# Fitting an antibody to a PTS EIIB domain

The target, a PTS EIIB type-3 domain-containing protein from Massilimicrobiota, poses a problem of mixed chemistry. Its helices and loops place tyrosines, methionines and leucines beside small polar residues and charges of both signs. A binder must cover the oily groups without leaving the polar ones stranded away from water.

Target sequence: MFNVIVCCTSGMSSNLLASKMNKLILSKNYHISLHVCGLYMLETGLKVKPDIILLTPYVKYARRKIERLYKDIPILDISMEEYGTMDVEEILDRIWKELSQK

Starting antibody Fv: VH: EVQLQQSGAELVRPGSSVKISCKGSGYDIAEILINWVKQRPGQGLEWIGQIWPYYGIANYNGKFKGKATLTADKSSSTAYMQLSSLTSEDSAVYFCASSEVSNPGRLRFWGQGTSVTVSS VL: DIVLTQSPASLTVSLGQRATISCRASESVTFDDDSLLHWYQQKPGQPPKLLIYRGSNLESGIPARFSGSGSRTDFTLTINPVEADDVATYYCQQIFQEPLTFGGGTKLEIK

Backbone model:
Amino acid sequence: MFNVIVCCTSGMSSNLLASKMNKLILSKNYHISLHVCGLYMLETGLKVKPDIILLTPYVKYARRKIERLYKDIPILDISMEEYGTMDVEEILDRIWKELSQK
Amino acid sequence: EVQLQQSGAELVRPGSSVKISCKGSGYDIAEILINWVKQRPGQGLEWIGQIWPYYGIANYNGKFKGKATLTADKSSSTAYMQLSSLTSEDSAVYFCASSEVSNPGRLRFWGQGTSVTVSS
Amino acid sequence: DIVLTQSPASLTVSLGQRATISCRASESVTFDDDSLLHWYQQKPGQPPKLLIYRGSNLESGIPARFSGSGSRTDFTLTINPVEADDVATYYCQQIFQEPLTFGGGTKLEIK
Repeated sequence: MFNVIVCCTSGMSSNLLASKMNKLILSKNYHISLHVCGLYMLETGLKVKPDIILLTPYVKYARRKIERLYKDIPILDISMEEYGTMDVEEILDRIWKELSQK
Repeated sequence: EVQLQQSGAELVRPGSSVKISCKGSGYDIAEILINWVKQRPGQGLEWIGQIWPYYGIANYNGKFKGKATLTADKSSSTAYMQLSSLTSEDSAVYFCASSEVSNPGRLRFWGQGTSVTVSS
Repeated sequence: DIVLTQSPASLTVSLGQRATISCRASESVTFDDDSLLHWYQQKPGQPPKLLIYRGSNLESGIPARFSGSGSRTDFTLTINPVEADDVATYYCQQIFQEPLTFGGGTKLEIK
């Protein structure tokens, strides 16, 4: 079971993205547990150890800070196009590519 | 340079709706968020929400859900805010302000403001 | 919601003096060493104008006599020296979490 974190400051649109991702995860029987959080939770404590952290376009400015907090954890930026069109198939393909290199 | 031009002042009756426009220029529409901010006379600032005009994705302050509806027309680079079920508490100046998608909430460029007066 | 409390509510200073405006957050708005707090100036009849972003960074085109400092919950905007053009209301804003919130404002006047 891989713990995937989606970090965002935006509430409603990030929840919609996560819902679409979860439907695809279930339909493909992936061993992924998806967690949506804000920047505060990354600093003060996640309930799970992340295997990968995804950054929405809204939090891209904080990438360097997140890299310092999670030095050995892969960090992927969700592109503006991926987020705006909610291209969850492309996002999940990039997640699997990164996790398979571990 | 980014420029934001808002529609003119509105005098409206309680219970009605109003739609305010914010026309932008000088930016890549896919990389800009339009934020809306309320200021009552002699009061501070309240963030209403933001919209990503290119994709039509909006996020709201929970206080304004059901009151404000954010939309956009990317072909004309215009964002809109509709206020519904108006009361005297909605009488205010409303600003649009732009931020970058990669740095939301850094409100660099502001429209001139639109005054809404709700009169009984 | 993160509440931002500014003090004082109004401030009167002489030309050429230092003005200091405080903003206190109900929760930390600092991620790592990055403070997600901005400062705006608003003159009567005008929209707000960004002065300082992310705690201490001077926005392009803003005079160096404006500076920001602080971290976590306690932030300060300093204007030194104060000039006549600085008569305005000043607001802090946090962007650490939604909803984005502003402080109540500090009105600066010249003696």

Binder residues carry H: for the heavy chain or L: for the light chain and are numbered sequentially along each. Unprefixed residues belong to the target. All structures and binding effects here are computed predictions, and experiments might show otherwise.

## The loops around Tyr58 and Tyr61

The first mutant combines H:Asn103 to Ile, in CDR-H3, with L:Leu36 to Phe, in CDR-L1. The asparagine grazes Tyr61, and the leucine rests against it. Given these mutations, the binder is expected to bind much worse. No reliable pose emerges. Added bulk may crowd Tyr61, though neither mutation is tested alone. The starting sequence remains the working design.

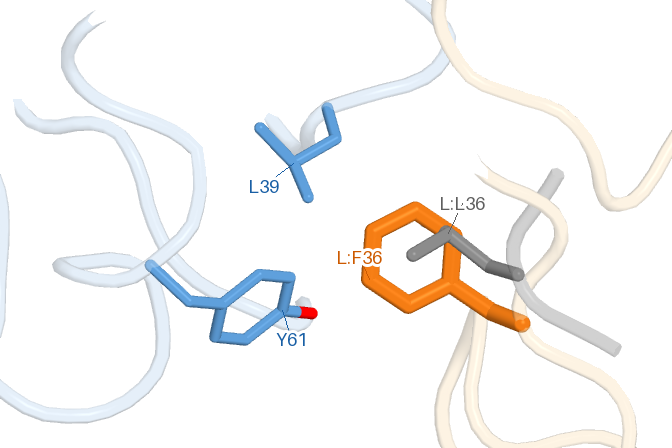
L:Leu36 to Phe is shown near Leu39 and Tyr61, with the old side chain gray, the new one orange and target residues blue. Throughout, dashed lines are the polar contacts of just the one model drawn; some don't hold up in repeat predictions, and the text doesn't count them.

Next, H:Tyr55 to Glu replaces a CDR-H2 ring lying against Gly84, while H:Asn103 to Ser shortens the residue grazing Tyr61. The predicted outcome is a loss of binding, and neither is kept. The binder adopts a different pose, in which the glutamate forms a salt bridge with Lys60 and the serine has no lasting partner. The new ion pair apparently cannot make up for the original fit.

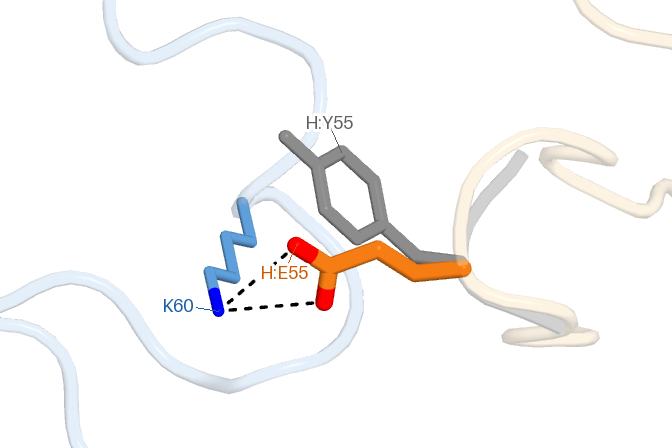
H:Tyr55 to Glu is shown with Lys60, the old binder overlaid on the new pose.

H:Pro104 to Leu alters a contact with Tyr58 and Tyr61, and L:Phe96 to His, in CDR-L3, alters one with Tyr40. This variant is predicted to bind worse and is set aside. The leucine keeps Tyr58 but trades Tyr61 for Thr9, the histidine stays on Tyr40, and L:Phe31 loses Leu42. Either a looser loop or a more polar ring could be responsible.

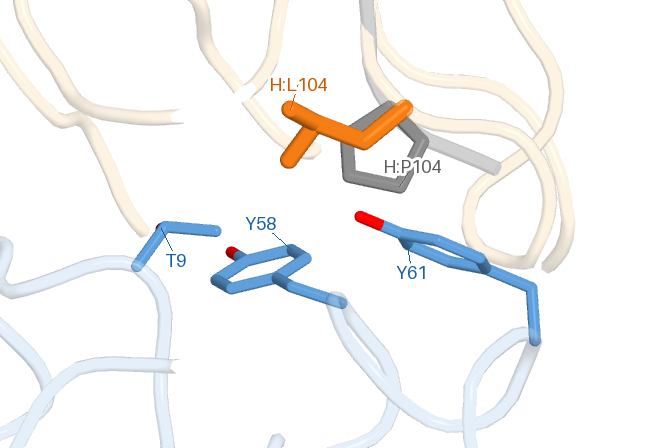
H:Pro104 to Leu is shown with Thr9, Tyr58 and Tyr61.

H:Ser102 to Arg is paired with L:Asp32 to Tyr. The serine brushes Pro57, Tyr58 and Tyr61. The aspartate touches Lys65, makes a backbone hydrogen bond to Glu43 and forms a salt bridge with Arg68. With both mutations, the binder is expected to bind much worse, so they are dropped. The complex cannot be modelled with confidence. Plausibly the larger side chains fit poorly, or Arg68 needs its acidic partner.

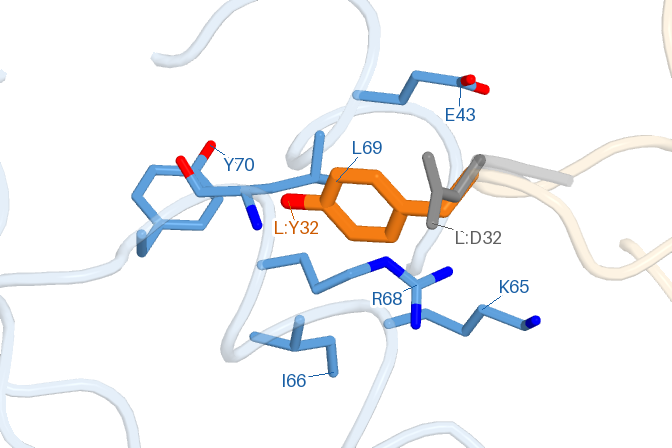
L:Asp32 to Tyr is overlaid on the earlier pose near Glu43, Lys65, Ile66, Arg68, Leu69 and Tyr70.

## Heavy-chain loops and the CDR-L1 flank

H:Arg106 to Tyr changes a CDR-H3 residue with no persistent target contact. The computed outcome is a gain in binding, and this mutant becomes the working design. The tyrosine has no persistent contact either. Elsewhere, H:Tyr60 meets Met12 and L:Phe96 reaches Leu39, while L:Phe31 loses Leu42. The effect seems indirect, perhaps acting through loop shape.

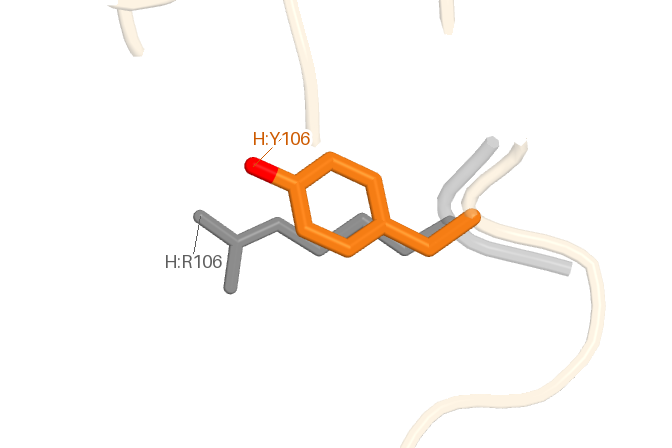
H:Arg106 to Tyr is shown with no target residue near enough to draw.

H:Tyr55 to Arg comes with L:Asp34 to Glu. The tyrosine now covers Met80, Gly84 and Thr85, and the aspartate forms a salt bridge with Lys65. The variant is predicted to bind much worse and is discarded. Its pose is uncertain. Arginine may be a poor substitute for a ring on this uncharged patch, or the longer acid may fit badly.

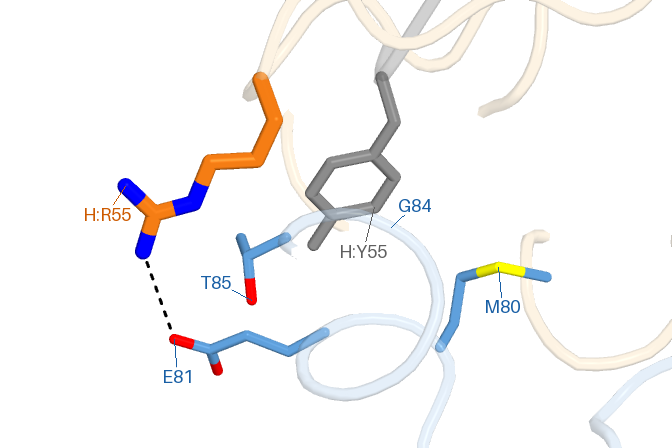
H:Tyr55 to Arg is shown with Met80, Glu81, Gly84 and Thr85.

H:Tyr55 to Lys replaces the same ring, while H:Asn59 to Arg replaces an amide that hydrogen-bonds to Ser10 and Ser13. If the binder receives both, it is expected to bind much worse, and neither is retained. No dependable pose is found. Charge may be unwelcome at H:55, and arginine may overshoot the serines, but these effects are not separated.

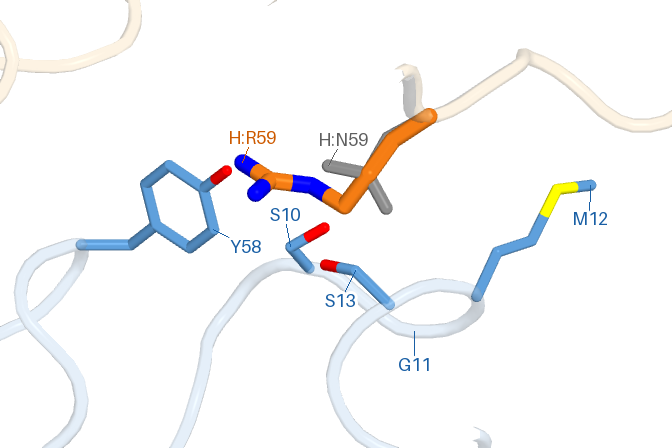
H:Asn59 to Arg is overlaid on the earlier pose near Ser10, Gly11, Met12, Ser13 and Tyr58.

H:Leu33 to Ile moves the branch point of a CDR-H1 side chain that sits against Tyr58. The predicted outcome is a large loss of binding, so leucine stays. The mutant cannot be placed reliably. Because these isomers are similarly hydrophobic, the position probably demands a particular shape.

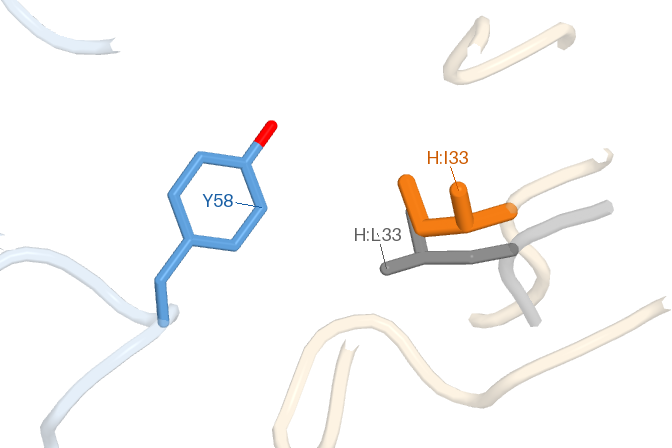
H:Leu33 to Ile is shown beside Tyr58.

L:Phe31 to Ser accompanies L:Asp34 to Asn. The phenylalanine nestles among Leu39, Glu43, Ala62, Lys65, Ile66 and Leu69, and the aspartate pairs with Lys65. This variant is expected to bind much worse and is rejected. It yields no trustworthy pose. Serine presumably leaves a largely hydrophobic pocket unfilled, and the lost charge may add to the cost.

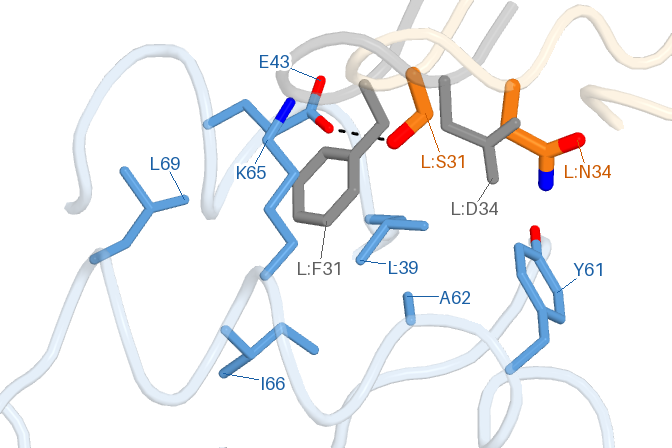
L:Phe31 to Ser and L:Asp34 to Asn are shown with Leu39, Glu43, Tyr61, Ala62, Lys65, Ile66 and Leu69.

## From the Pro57 loop to Tyr40

H:Ser102 to Thr and H:Asn103 to Gly alter neighbours in CDR-H3. The serine lightly touches Pro57 and Tyr61, and the asparagine now has no stable contact. Given this pair, the binder is predicted to bind better, and both enter the working design.

The threonine presses against Pro57, Lys60 and Met80, and its backbone hydrogen-bonds to that of Tyr61. The glycine skims Tyr58 and Tyr61. H:Asn59 gains packing with Ser10, as does L:Gln97 with Tyr40, while H:Pro104 leaves Tyr58 and L:Asp34 loses its salt bridge. Glycine's flexibility may let the slightly larger threonine settle in, but the credit belongs to the pair.

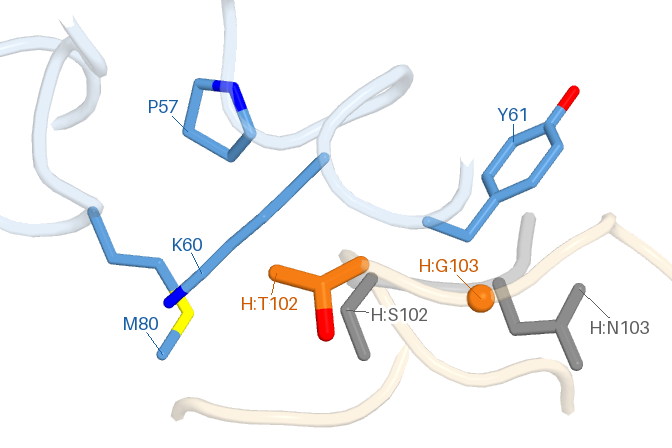
H:Ser102 to Thr and H:Asn103 to Gly are shown with Pro57, Lys60, Tyr61 and Met80.

H:Leu33 to Met changes the contact with Tyr58, while L:Phe96 to Val changes that with Leu39 and Tyr40. The modelled outcome is a large loss of binding, and the working design stands. Methionine still meets Tyr58, but valine only grazes Thr9, probably too short to replace the ring. The recently gained packing on Ser10 and Tyr40 disappears, along with a salt bridge from L:Asp33 to Arg68.

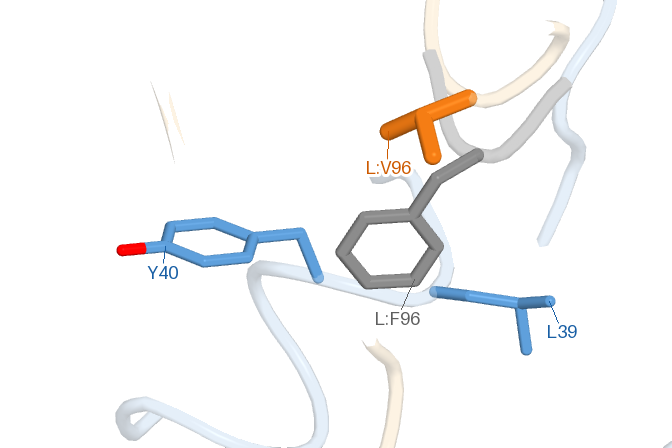
L:Phe96 to Val is shown with Leu39 and Tyr40.

H:Leu33 to Met is then made alone, again opposite Tyr58. The variant is predicted to bind much worse and is not kept. Tyr58 remains in contact, yet H:Asn59 loses its packing on Ser10 and L:Asp33 its bridge to Arg68. As with isoleucine, the altered shape may unsettle the wider interface. Methionine thus suffices for a large predicted loss, leaving the cost of the preceding valine unknown.

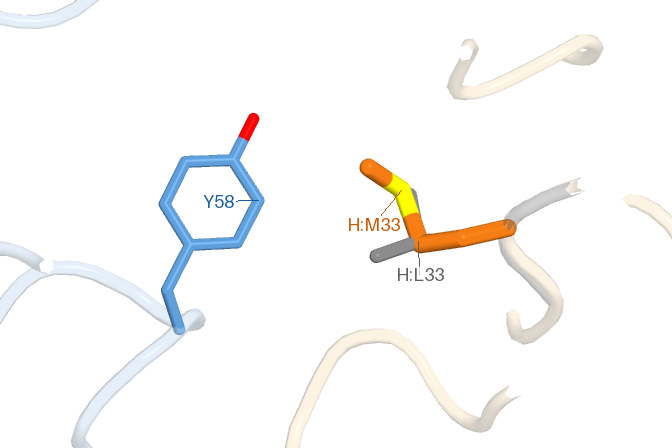
H:Leu33 to Met is shown beside Tyr58.

## The light-chain loops and their neighbours

L:Ile95 to Phe enlarges a residue that just reaches Tyr61, and L:Phe96 to Leu trims the one covering Leu39 and Tyr40. With these mutations, the binder is predicted to bind better, and both are carried forward. The new phenylalanine lies against Thr9, and leucine retains Leu39 and Tyr40, although L:Glu98 loses Thr9 and H:Thr102 loses Met80. Together they may distribute hydrophobic bulk more suitably along CDR-L3.

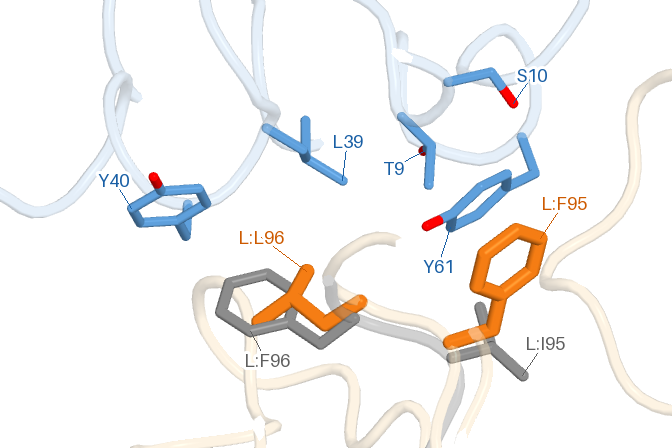
L:Ile95 to Phe and L:Phe96 to Leu are shown with Thr9, Ser10, Leu39, Tyr40 and Tyr61.

L:Phe31 to Val replaces the ring among Leu39, Ile66 and their neighbours, while L:Asp33 to Ile replaces an acid bridging Lys65 and Arg68. The predicted outcome is a large loss of binding, and both are dropped. Valine reaches only Lys65, and isoleucine finds no steady partner, suggesting that hydrophobicity alone cannot replace size and charge.

Elsewhere, L:Phe95 leaves Thr9, L:Gln97 leaves Tyr40, and L:Arg54 approaches the like-charged Lys65. In apparently insufficient compensation, L:Asp34 regains its salt bridge, L:Glu98 gains a backbone hydrogen bond with Thr9, and the charge of L:Asp32 moves away from Glu43.

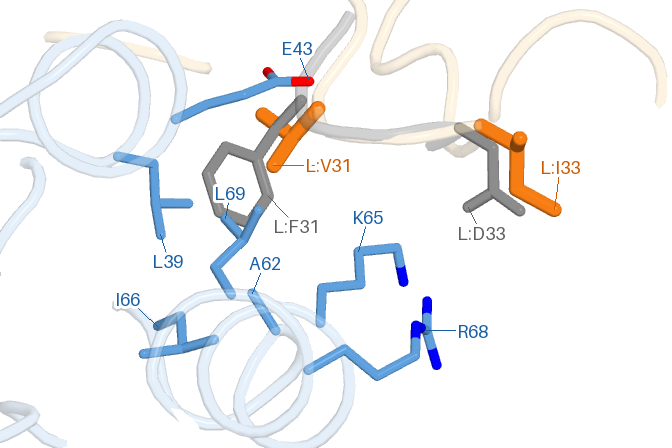
L:Phe31 to Val and L:Asp33 to Ile are shown with Leu39, Glu43, Ala62, Lys65, Ile66, Arg68 and Leu69.

H:Thr102 to Asp is combined with L:Glu98 to Arg. The threonine contacts Pro57, Lys60 and the Tyr61 backbone, while the glutamate hydrogen-bonds to Ser10 and the Gly11 backbone. This variant is expected to bind much worse and is discarded. No convincing pose results. Burying aspartate may be costly, or arginine may fail to replace a hydrogen-bond acceptor.

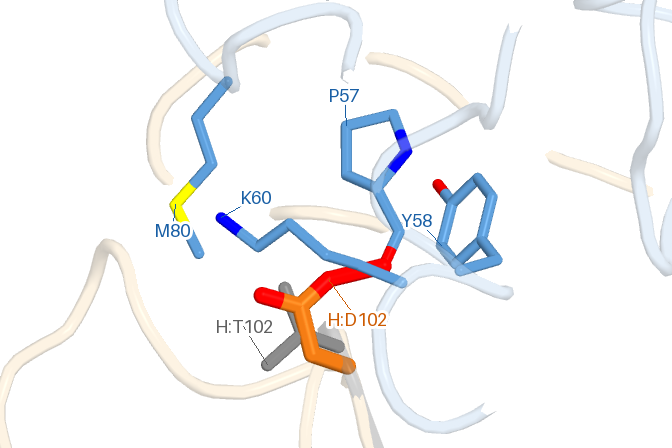
H:Thr102 to Asp is shown with Pro57, Tyr58, Lys60 and Met80.

## The whole interface

The best design carries H:Ser102 to Thr, H:Asn103 to Gly, H:Arg106 to Tyr, L:Ile95 to Phe and L:Phe96 to Leu. It is predicted to bind far better than the starting antibody, with a confidently modelled interface.

Final sequence: VH: EVQLQQSGAELVRPGSSVKISCKGSGYDIAEILINWVKQRPGQGLEWIGQIWPYYGIANYNGKFKGKATLTADKSSSTAYMQLSSLTSEDSAVYFCASSEVTGPGYLRFWGQGTSVTVSS VL: DIVLTQSPASLTVSLGQRATISCRASESVTFDDDSLLHWYQQKPGQPPKLLIYRGSNLESGIPARFSGSGSRTDFTLTINPVEADDVATYYCQQFLQEPLTFGGGTKLEIK

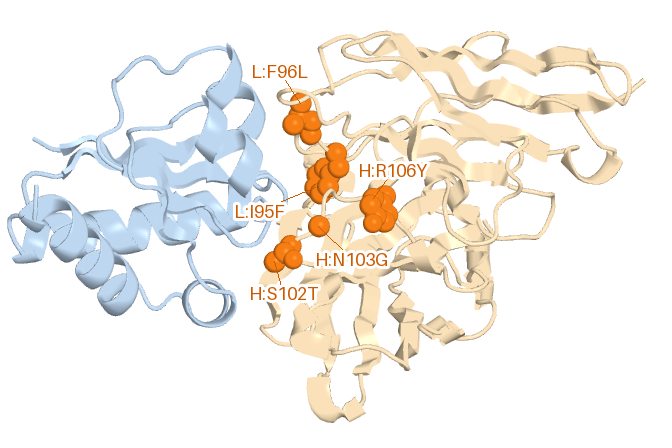
The final complex is shown with the target pale blue, the binder pale orange and the mutated side chains as orange spheres.

The predictions favor closely fitted hydrophobic groups: leucine at H:33 against Tyr58, a large ring at L:31 among the helices, and tyrosine at H:55 over Gly84. H:Trp52 and H:Val101, never varied, also cover Tyr58 and Met80. In the CDR3 loops, the preferred combinations are H:Thr102 with H:Gly103 and L:Phe95 with L:Leu96, while H:Tyr106 appears to help indirectly.

Among polar groups, the predictions favor H:Asn59 and L:Glu98 as hydrogen-bond partners from Ser10 to Ser13, and CDR-L1 aspartates facing Lys65 and Arg68. They argue most directly against reshaping H:Leu33. On the weaker evidence of paired mutations, they also discourage charge at H:55 or H:102, small residues at L:31, arginine at H:59 or L:98, and removal of the CDR-L1 acids.